# Learning Binder Design Against a DUF86 Domain, One Mutation Set at a Time

The target is a DUF86 domain-containing protein from Bacteria.

Target sequence: MDAMILNIERACQAAIDLAQHLVAENHLGAPQSSAELFILLKKVNILSEETTRAMIAMTGFRNVAIHEYRELEIDILRAIAEKEYQSLISFCREAGVKIVV

Starting nanobody, with both chains numbered sequentially as shown: EVQLVESGGGLVQPGGSLRLSCAASGVTLGDSVTGWFRQAPGKGREFVATHIIINGNARTNYADSVKGRFTISRDNAGNSVYLQMNSLRAEDTAVYYCLFILFGGSLYDEKLLYWGQGTQVTVSS

Folding the sequences together gives this model.
């Protein structure tokens, strides 16, 4: 697996963990899915709608069945990782900028 | 709802040509992956060609077995991708599937990877 792809997957999990922390700190409830996690952050204006959509798409790619990934060509997997990287940059900027103590 | 429809398959003699089309409905293509895969009887699905757009920059890639004979192209306005297949050989006989991967969706739609139904290409005398 390309090192870029591996690092993006690790960063995606870290973003999910941070989002879980933010939901807990802000007492936003108990999300039933990773997608709901980002929606809760949108509702309190931590995330923009565009970043929320991008992060939900990111979780969708992580939920793709392993057999579908095995059939994909490496350049396709790199394209997915490139878009996920763009989404993570937006998430980090918005979560870091909009966190209020 | 996103739907993909392949067309253009059929029976052709060795050395002949076919043009496959894959039309997407219910979506406007922007940054996306589009491509073609094929599956011969008793084999797994194999990569044929991709057309990838990221930040408006396009790139294509081909399986070694089809380089120089097949050309992928994309209709910017019509949400369609094409595979021009020239100099066809018996080994190209397979069901051909188009693939679309759409970046960004609705707030609750996690389905981002779409396969077509397949179109049969048979190369035989």
């Amino acid at each position: 697996m390309d090192a870029m792809i591996l690092n993006i997957e690790r960063a995606c999990q870290a973003a999910i963990d941070l989002a879980q922390h933010l939901v807990a700190e802000n007492h936003l409830g108990a999300p039933q899915s990773s997608a709901e996690l980002f929606i809760l952050l949108k509702k309190v204006n931590i995330l923009s709608e565009e970043t929320t959509r991008a992060m939900i798409a990111m979780t969708g790619f992580r939920n793709v069945a392993i057999h579908e990934y095995r059939e994909l060509e490496i350049d396709i997997l790199r394209a997915i990782a490139e878009k996920e990287y763009q989404s993570l940059i937006s998430f980090c900027r918005e979560a870091g900028v909009k966190i209020v103590v | 709802e996103v739907q993909l429809v392949e067309s253009g398959g059929g029976l052709v003699q060795p050395g002949g040509s076919l043009r496959l089309s894959c039309a997407a409905s219910g979506v406007t293509l922007g940054d996306s992956v589009t491509g073609w895969f094929r599956q011969a009887p008793g084999k797994g699905r194999e990569f044929v060609a991709t057309h990838i757009i990221i930040n408006g920059n396009a790139r294509t890639n081909y399986a070694d077995s089809v380089k120089g004979r097949f050309t992928i192209s994309r209709d910017n306005a019509g949400n369609s991708v094409y595979l021009q297949m020239n100099s066809l050989r018996a080994e190209d006989t397979a069901v051909y599937y188009c693939l679309f991967i759409l970046f960004g969706g609705s707030l609750y739609d996690e389905k981002l990877l779409y396969w077509g139904q397949g179109t049969q290409v048979t190369v035989s005398s």

Every structure and every change in binding described here is a computed prediction, not a measurement.

## 1. Gly105Tyr and Leu112Ile

This design changes two CDR3 residues of the starting binder, and together they are predicted to be helpful. Gly105 made a backbone hydrogen bond to target Arg53, while Tyr105 only grazes that residue. Leu112 packed on target Ala57 and Phe61, and Ile112 also reaches Gly60 and Val64. The wider nonpolar contact at 112 probably outweighs the lost hydrogen bond, though the two mutations are not tested apart. This design becomes the running best.

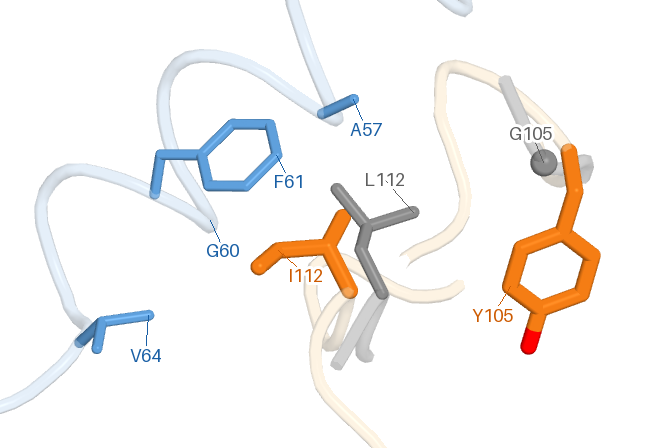
Gly105Tyr and Leu112Ile, with the old side chains gray, the new ones orange, and target residues Ala57, Gly60, Phe61 and Val64 blue. Dashes in these pictures mark polar contacts in a single prediction; the description keeps to bonds found in a majority of the models.

## 2. Leu99Tyr, Phe103Arg, Gly104Ala and Leu113Met

All four mutations fall in CDR3, and predicted binding is greatly reduced. The model no longer places this binder reliably, so its new contacts cannot be read. In the running best, Phe103 packs on target Phe61, Ile80 and Lys83, and Leu113 on Val64. Arg103 would bring positive charge close to Lys83, also positive, which is a plausible cause of trouble, but four mutations share the result. The running best stands.

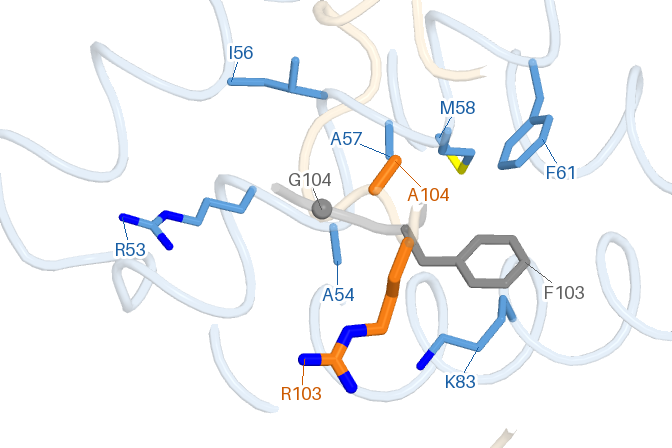
Phe103Arg and Gly104Ala laid onto the earlier design's pose, near target Arg53, Ala54, Ile56, Ala57, Met58, Phe61 and Lys83.

## 3. Ile54Trp, Leu102Pro and Gly104Ala

With one mutation in CDR2 and two in CDR3, this design is expected to reduce affinity. Ile54 packs on target Ala79 and Lys83; the much larger Trp54 shifts to Glu82, Lys83 and Gln86. Residue 102 has no steady contact before or after, and Ala104 loses only faint ones. Elsewhere, binder Asp31 loses its salt bridge with Lys83, Phe103 leaves Ile80, and Leu107 leaves Lys42, while Tyr105 gains Ala57. The bulk of tryptophan may disturb its surroundings. The running best is kept.

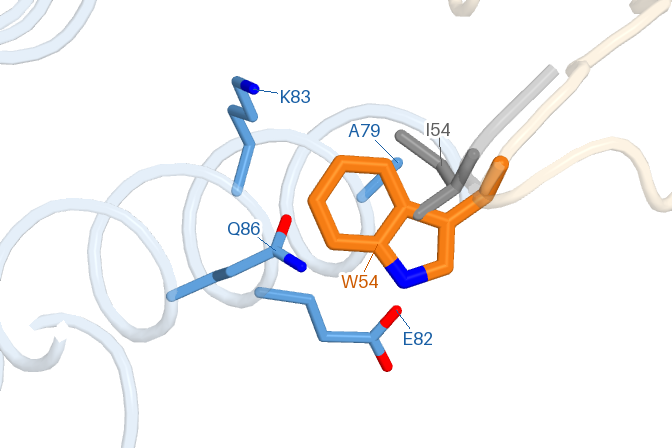
Ile54Trp beside target Ala79, Glu82, Lys83 and Gln86.

## 4. Thr50Gly and Phe103Tyr

The predicted effect of this CDR2 and CDR3 pair is strongly negative. Thr50 packs on target Ile76, and Gly50, with no side chain, loses that contact. Phe103 touches Phe61, Ile80 and Lys83, but Tyr103 keeps only Lys83. Binder Ile54 also leaves Ala79, and Leu107 leaves Glu49. Phe47 gains Ile76, and Asn55 gains a hydrogen bond to Gln86, without rescuing the design. Tyrosine's polar hydroxyl may suit the greasy Phe61 and Ile80 surface poorly. The running best does not change.

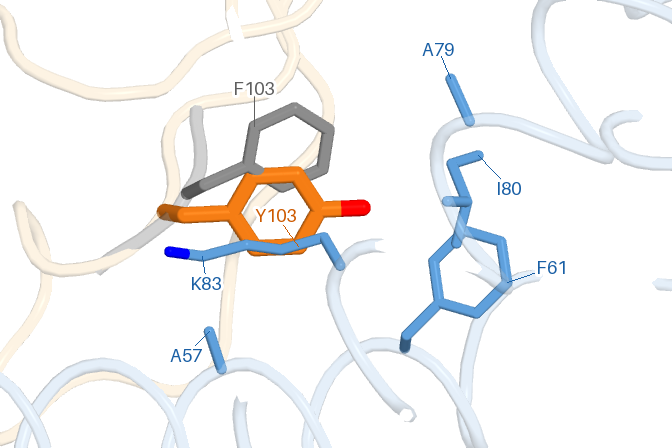
Phe103Tyr against target Ala57, Phe61, Ala79, Ile80 and Lys83.

## 5. Ile54Leu, Leu107Pro, Glu110Pro and Ile112Phe

One CDR2 mutation joins three in CDR3, and predicted binding is reduced. Leu54 trades target Ala79 for Glu82 while keeping Lys83. Leu107 packs on Lys42, Glu49, Thr52 and Arg53; Pro107 keeps only Arg53. The Glu110 side chain hydrogen-bonds to the backbone of Ala35 and to Thr59 and Asn63, whereas Pro110 makes only faint contacts. Phe112 loses Ala57 and Val64. Asn55 gains a hydrogen bond to Gln86. Proline's side chain cannot hydrogen-bond, so the loss at 110 may contribute. The running best stays in place.

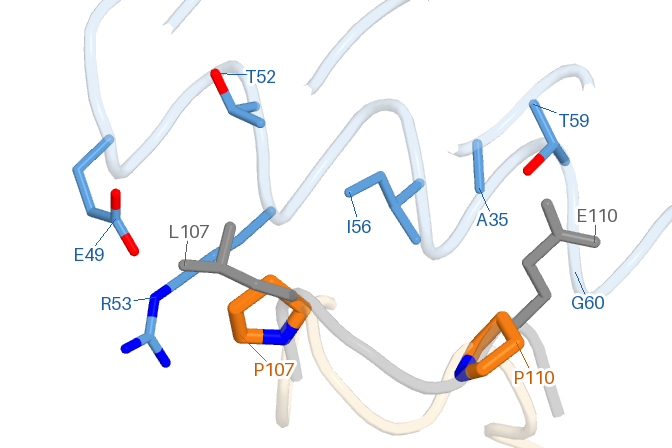
Leu107Pro and Glu110Pro near target Ala35, Glu49, Thr52, Arg53, Ile56, Thr59 and Gly60.

## 6. Ile54Tyr, Asn55Gly and Glu110Pro

These two CDR2 mutations and one CDR3 mutation are predicted to be harmless overall, leaving binding about the same. Tyr54 gives up target Ala79 but packs on Glu82 and Lys83 and hydrogen-bonds to the backbone of Glu82. Gly55 drops only faint contacts with Lys83 and Gln86. Pro110 again loses the hydrogen bonds made by Glu110. The new polar contact at 54 may offset that loss. With no gain, the running best is retained.

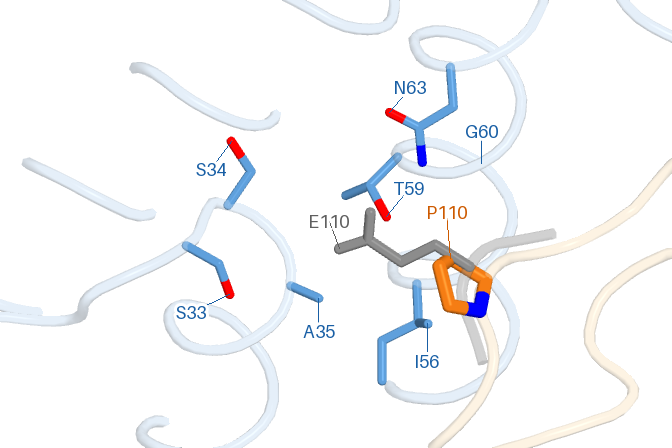
Glu110Pro near target Ser33, Ser34, Ala35, Ile56, Thr59, Gly60 and Asn63.

## 7. Ile101Leu and Ile112Tyr

Both mutations lie in CDR3, and the pair is expected to reduce affinity. Leu101 keeps target Phe61 and adds Ile80. Tyr112 loses Ala57 but still packs on Gly60, Phe61 and Val64, and its side chain hydrogen-bonds to the backbone of Phe61. Asn55 also gains a hydrogen bond to Gln86. These contacts look at least as rich as before, so they do not explain the drop. The running best remains as it was.

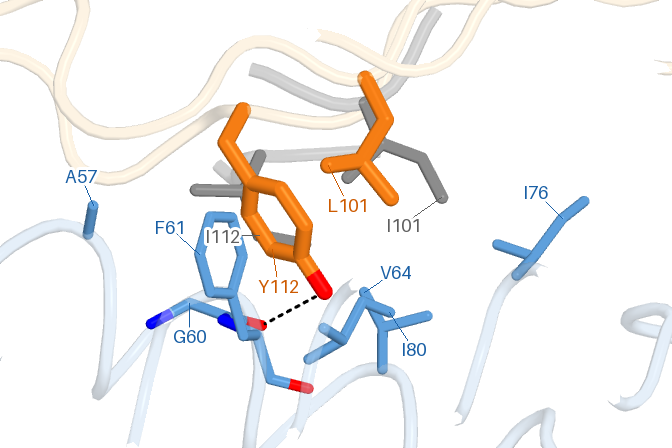
Ile101Leu and Ile112Tyr beside target Ala57, Gly60, Phe61, Val64, Ile76 and Ile80.

## 8. Leu107Pro and Ile112Tyr

This CDR3 pair is predicted to be harmful. Leu107 packs on target Lys42, Glu49, Thr52 and Arg53, but Pro107 only brushes Arg53. Tyr112 loses Ala57 and Val64, keeps Gly60 and Phe61, and hydrogen-bonds to the backbone of Phe61. The smaller proline leaves much of leucine's contact unreplaced, a likely part of the cost. The running best holds.

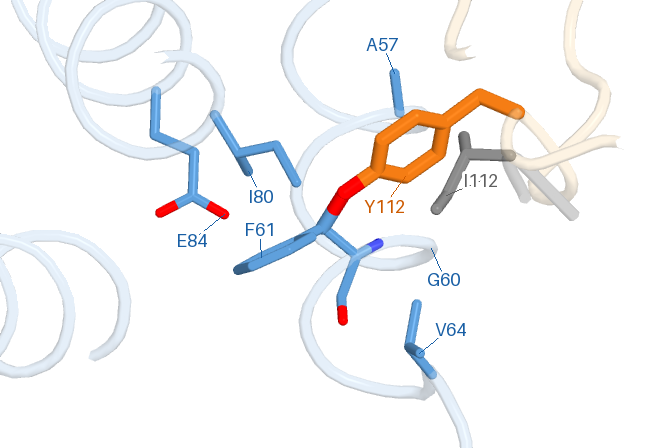
Ile112Tyr against target Ala57, Gly60, Phe61, Val64, Ile80 and Glu84.

## 9. Gly104Asp, Tyr105Ala, Leu107Pro and Ile112Tyr

Four CDR3 mutations are combined here, and predicted binding is improved. Pro107 now packs on target Arg53, Ile56 and Ala57, and Tyr112 on Ala57, Gly60 and Phe61. Asp104 lightly touches Lys83, while Ala105 makes no steady contact. Asn55 gains a hydrogen bond to Gln86, and Tyr108 gains one to Glu49 plus packing on Arg53; Glu110 leaves Ala35. The previous design carried the same mutations at 107 and 112, so the difference lies with Gly104Asp and Tyr105Ala, jointly. Negative Asp104 near positive Lys83 may help. This design is the new running best.

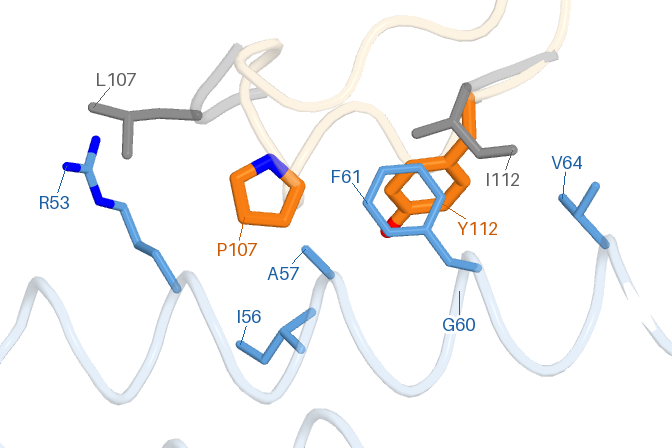
Leu107Pro and Ile112Tyr, with the old binder laid onto the new pose, near target Arg53, Ile56, Ala57, Gly60, Phe61 and Val64.

## 10. Asp31Tyr, Ile52Tyr and Asn55Ser

With one mutation in CDR1 and two in CDR2, this design is expected to reduce affinity severely. Asp31 forms a salt bridge with target Lys83; Tyr31 merely packs on it. Tyr52 keeps Ala79 but loses Asp75, and Ser55 loses the hydrogen bond to Gln86. Binder Arg59 also loses its salt bridges with Asp75 and Glu82. Ile54 swaps Lys83 for Glu82, Asn61 gains a hydrogen bond to Asp75, and Ile101 gains Ile80. The loss of paired charges is the likeliest cause. The running best is unchanged.

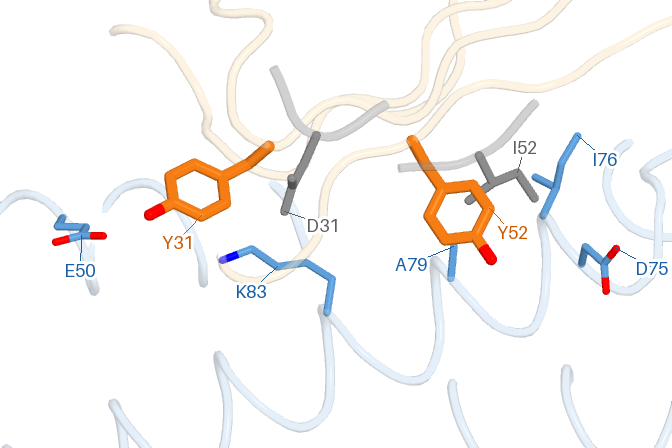
Asp31Tyr and Ile52Tyr near target Glu50, Asp75, Ile76, Ala79 and Lys83.

## 11. Thr34Met, Ile101Leu and Glu110Asp

One CDR1 and two CDR3 mutations together have a positive predicted effect. Residues 34 and 110 make no steady target contact before or after. Ile101 packs on target Phe61, while Leu101 packs on Val64 and Ile80. Asp31 adds packing on Lys83 to its salt bridge, and Ile54 gains Glu82, although Pro107 loses Arg53, Ile56 and Ala57. Leucine's nonpolar side chain suits Val64 and Ile80, but the credit cannot be assigned to it alone. This design takes over as the running best.

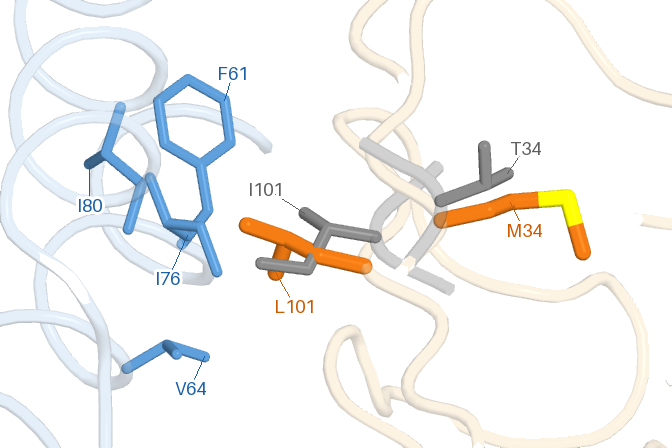
Thr34Met and Ile101Leu, with target Phe61, Val64, Ile76 and Ile80.

## 12. Ile54Met, Tyr112Phe and Leu113Phe

This set has one CDR2 and two CDR3 mutations, and predicted binding is reduced. Met54 keeps all of Ile54's contacts with target Ala79, Glu82 and Lys83. Phe112 exchanges Ala57 for Val64, and Phe113 adds Leu72 to Val64 and Glu68. Phe37 gains Leu72, and Pro107 gains Arg53 and Ile56, while Leu101 loses Val64. On balance contacts are gained, so they do not account for the decline. The running best carries on.

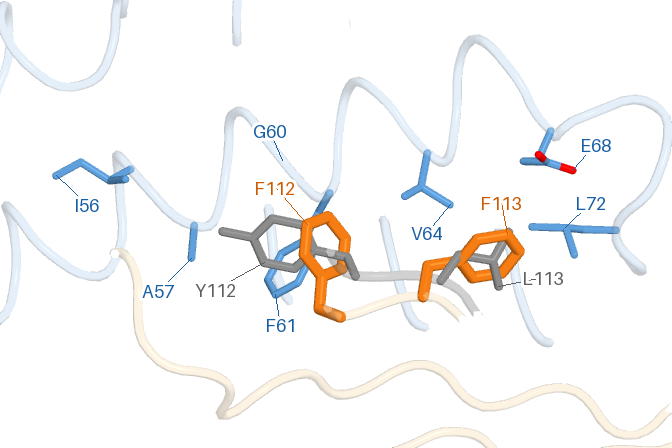
Tyr112Phe and Leu113Phe against target Ile56, Ala57, Gly60, Phe61, Val64, Glu68 and Leu72.

## 13. Val33Pro, Asn55Phe and Leu102Met

Spread over all three CDRs, these mutations are predicted to be very harmful. Val33 packs on target Ile76, but Pro33 only grazes Ala79. Phe55 packs on Glu82 in place of Asn55's hydrogen bond to Gln86. Met102 touches Phe61 as faintly as Leu102 did. Asp31 loses all contact with Lys83, and Ile54 leaves Ala79; Asn61 gains a hydrogen bond to Asp75, and Leu113 gains Leu72. Nonpolar phenylalanine cannot replace asparagine's hydrogen bond, which may be part of the cost. The running best survives.

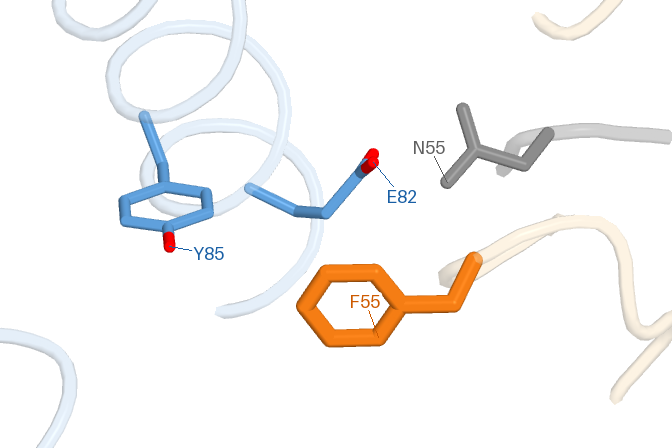
Asn55Phe, with the old binder laid onto the new pose, near target Glu82 and Tyr85.

## 14. Ile54Phe, Asn55Gly, Leu102Ile and Tyr112Pro

Two CDR2 and two CDR3 mutations combine for a strongly negative predicted effect. Phe54 loses target Ala79, Gly55 loses the hydrogen bond to Gln86, and Ile102 still makes only faint contact with Phe61. Pro112 trades Ala57 for Val64. Asp31 no longer packs on Lys83, Ile52 leaves Ala79, and Arg59 loses its salt bridge with Glu82. Asp104 gains a salt bridge with Lys83, Phe37 gains Leu72, and Pro107 gains Arg53. The lost polar and charged contacts may dominate. The running best is not replaced.

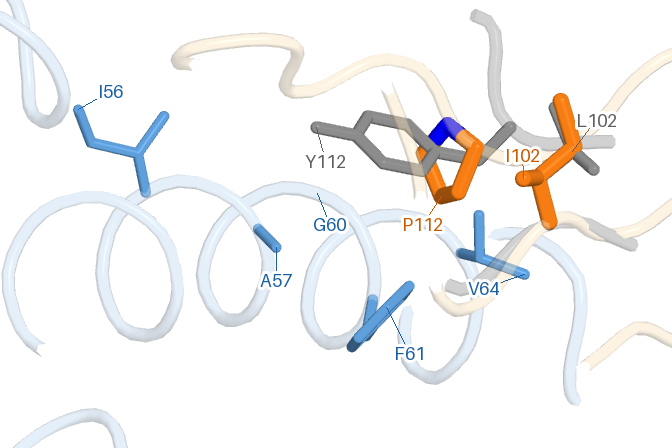
Leu102Ile and Tyr112Pro near target Ile56, Ala57, Gly60, Phe61 and Val64.

## 15. Ile54Thr, Arg59Leu and Leu99Glu

For these two CDR2 mutations and one CDR3 mutation, predicted binding is greatly reduced. The model gives no dependable placement, so only the old contacts can be discussed. Ile54 packs on target Ala79, Glu82 and Lys83, Arg59 forms salt bridges with Asp75 and Glu82, and Leu99 lightly touches Leu72. Leucine at 59 has no charge to pair with those acids, a likely contributor. The running best persists.

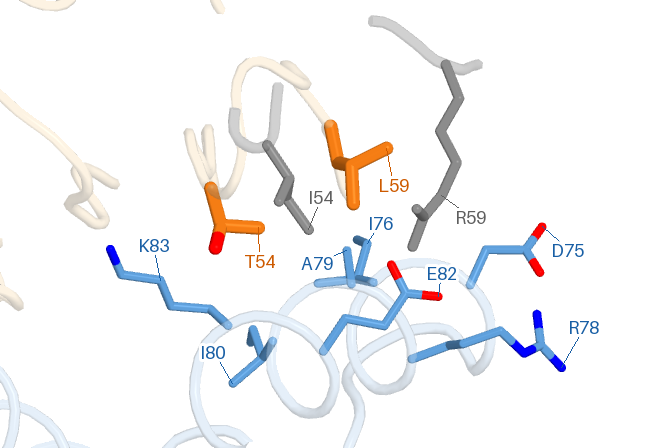
Ile54Thr and Arg59Leu beside target Asp75, Ile76, Arg78, Ala79, Ile80, Glu82 and Lys83.

## 16. Asp31Tyr, Val33Leu and Asn55Ala

Two CDR1 mutations and one in CDR2 are expected to reduce affinity by a large margin. Again the binder's position is too uncertain to read new contacts. What is at stake is Asp31's salt bridge with target Lys83, Val33's packing on Ile76, and Asn55's hydrogen bond to Gln86. Neither Tyr31 nor Ala55 can restore the lost charge or side-chain hydrogen bond, which may explain part of the drop. The running best keeps its place.

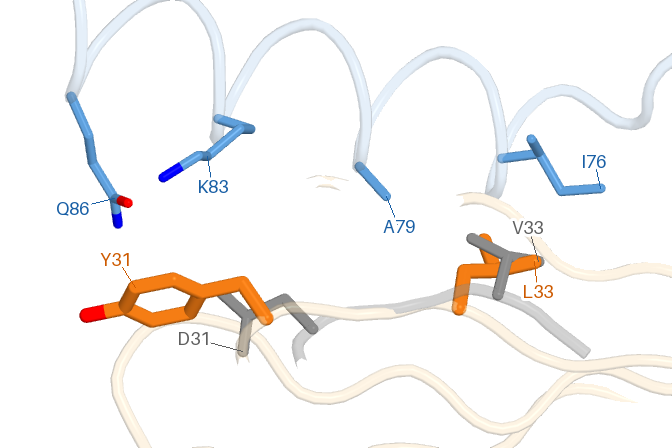
Asp31Tyr and Val33Leu near target Ile76, Ala79, Lys83 and Gln86.

## 17. Asp31Ala, Ile54Pro and Asp104Tyr

This design alters one residue in each CDR, and the set is predicted to be severely harmful. Ala31 loses both the salt bridge and the packing on target Lys83. Pro54 keeps only a faint touch on Glu82. Tyr104 packs on Ala54 and Lys83 and hydrogen-bonds to Lys83, and Ala105 gains Ala57, but Leu101 loses Val64. Removing two negative side chains near Lys83 probably costs more than the new hydrogen bond returns. The running best is again unchanged.

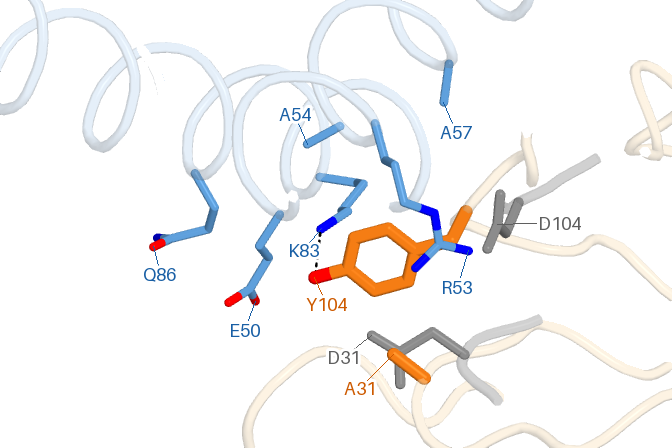
Asp31Ala and Asp104Tyr near target Glu50, Arg53, Ala54, Ala57, Lys83 and Gln86.

## The overall best

The best design is the one from section 11, with a large predicted improvement over the start. It differs by Thr34Met, Ile101Leu, Gly104Asp, Gly105Ala, Leu107Pro, Glu110Asp and Leu112Tyr.

Final binder sequence: EVQLVESGGGLVQPGGSLRLSCAASGVTLGDSVMGWFRQAPGKGREFVATHIIINGNARTNYADSVKGRFTISRDNAGNSVYLQMNSLRAEDTAVYYCLFLLFDASPYDDKYLYWGQGTQVTVSS

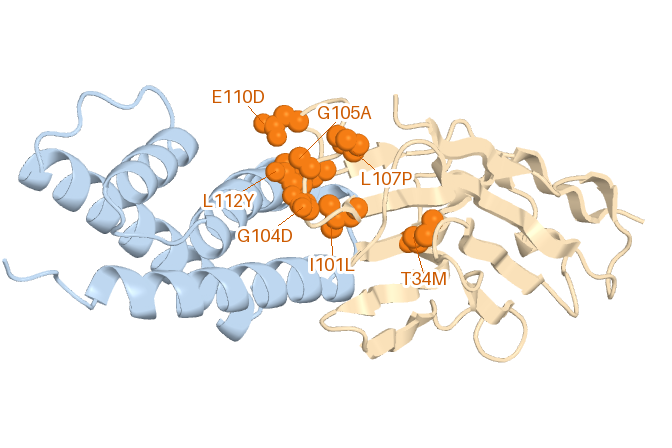
The whole final complex, with the target pale blue, the binder pale orange, and side chains that differ from the start shown as orange spheres.

## What this target wants from a binder

The predictions favor a nonpolar core flanked by well-placed charges. In CDR3, Phe103 covers target Phe61, Ala79, Ile80 and Lys83; both replacements, arginine and tyrosine, came in sets that fell sharply. Leu101 and Leu113 supply nonpolar contact around Val64 and Ile80. Val33 and Thr50 pack on Ile76, and Ile52 on Asp75 and Ala79; every set that changed one of these three did much worse.

Charge should match the target. Asp31 pairs with Lys83, and Arg59 with Asp75 and Glu82. Every set replacing either residue fell sharply, though never as a single mutation. Asn55 is best kept for its hydrogen bond to Gln86: glycine was tolerated when asparagine barely touched the target, but no replacement held up once that bond had formed.

Position 54 favors isoleucine. Tyrosine came in a set that broke even, while tryptophan, leucine, methionine, phenylalanine, threonine and proline all came in losing sets.

Some positions depend on their neighbors. Tyr112 and Pro107 failed together, then succeeded beside Asp104 and Ala105, so these four are best treated as a unit. The value of Met34 and Asp110, which make no steady contact, remains unresolved.

The predictions advise against adding positive charge near Lys83, removing the charged partners of Lys83, Asp75 and Glu82, or assuming that a larger side chain with more contacts will bind better.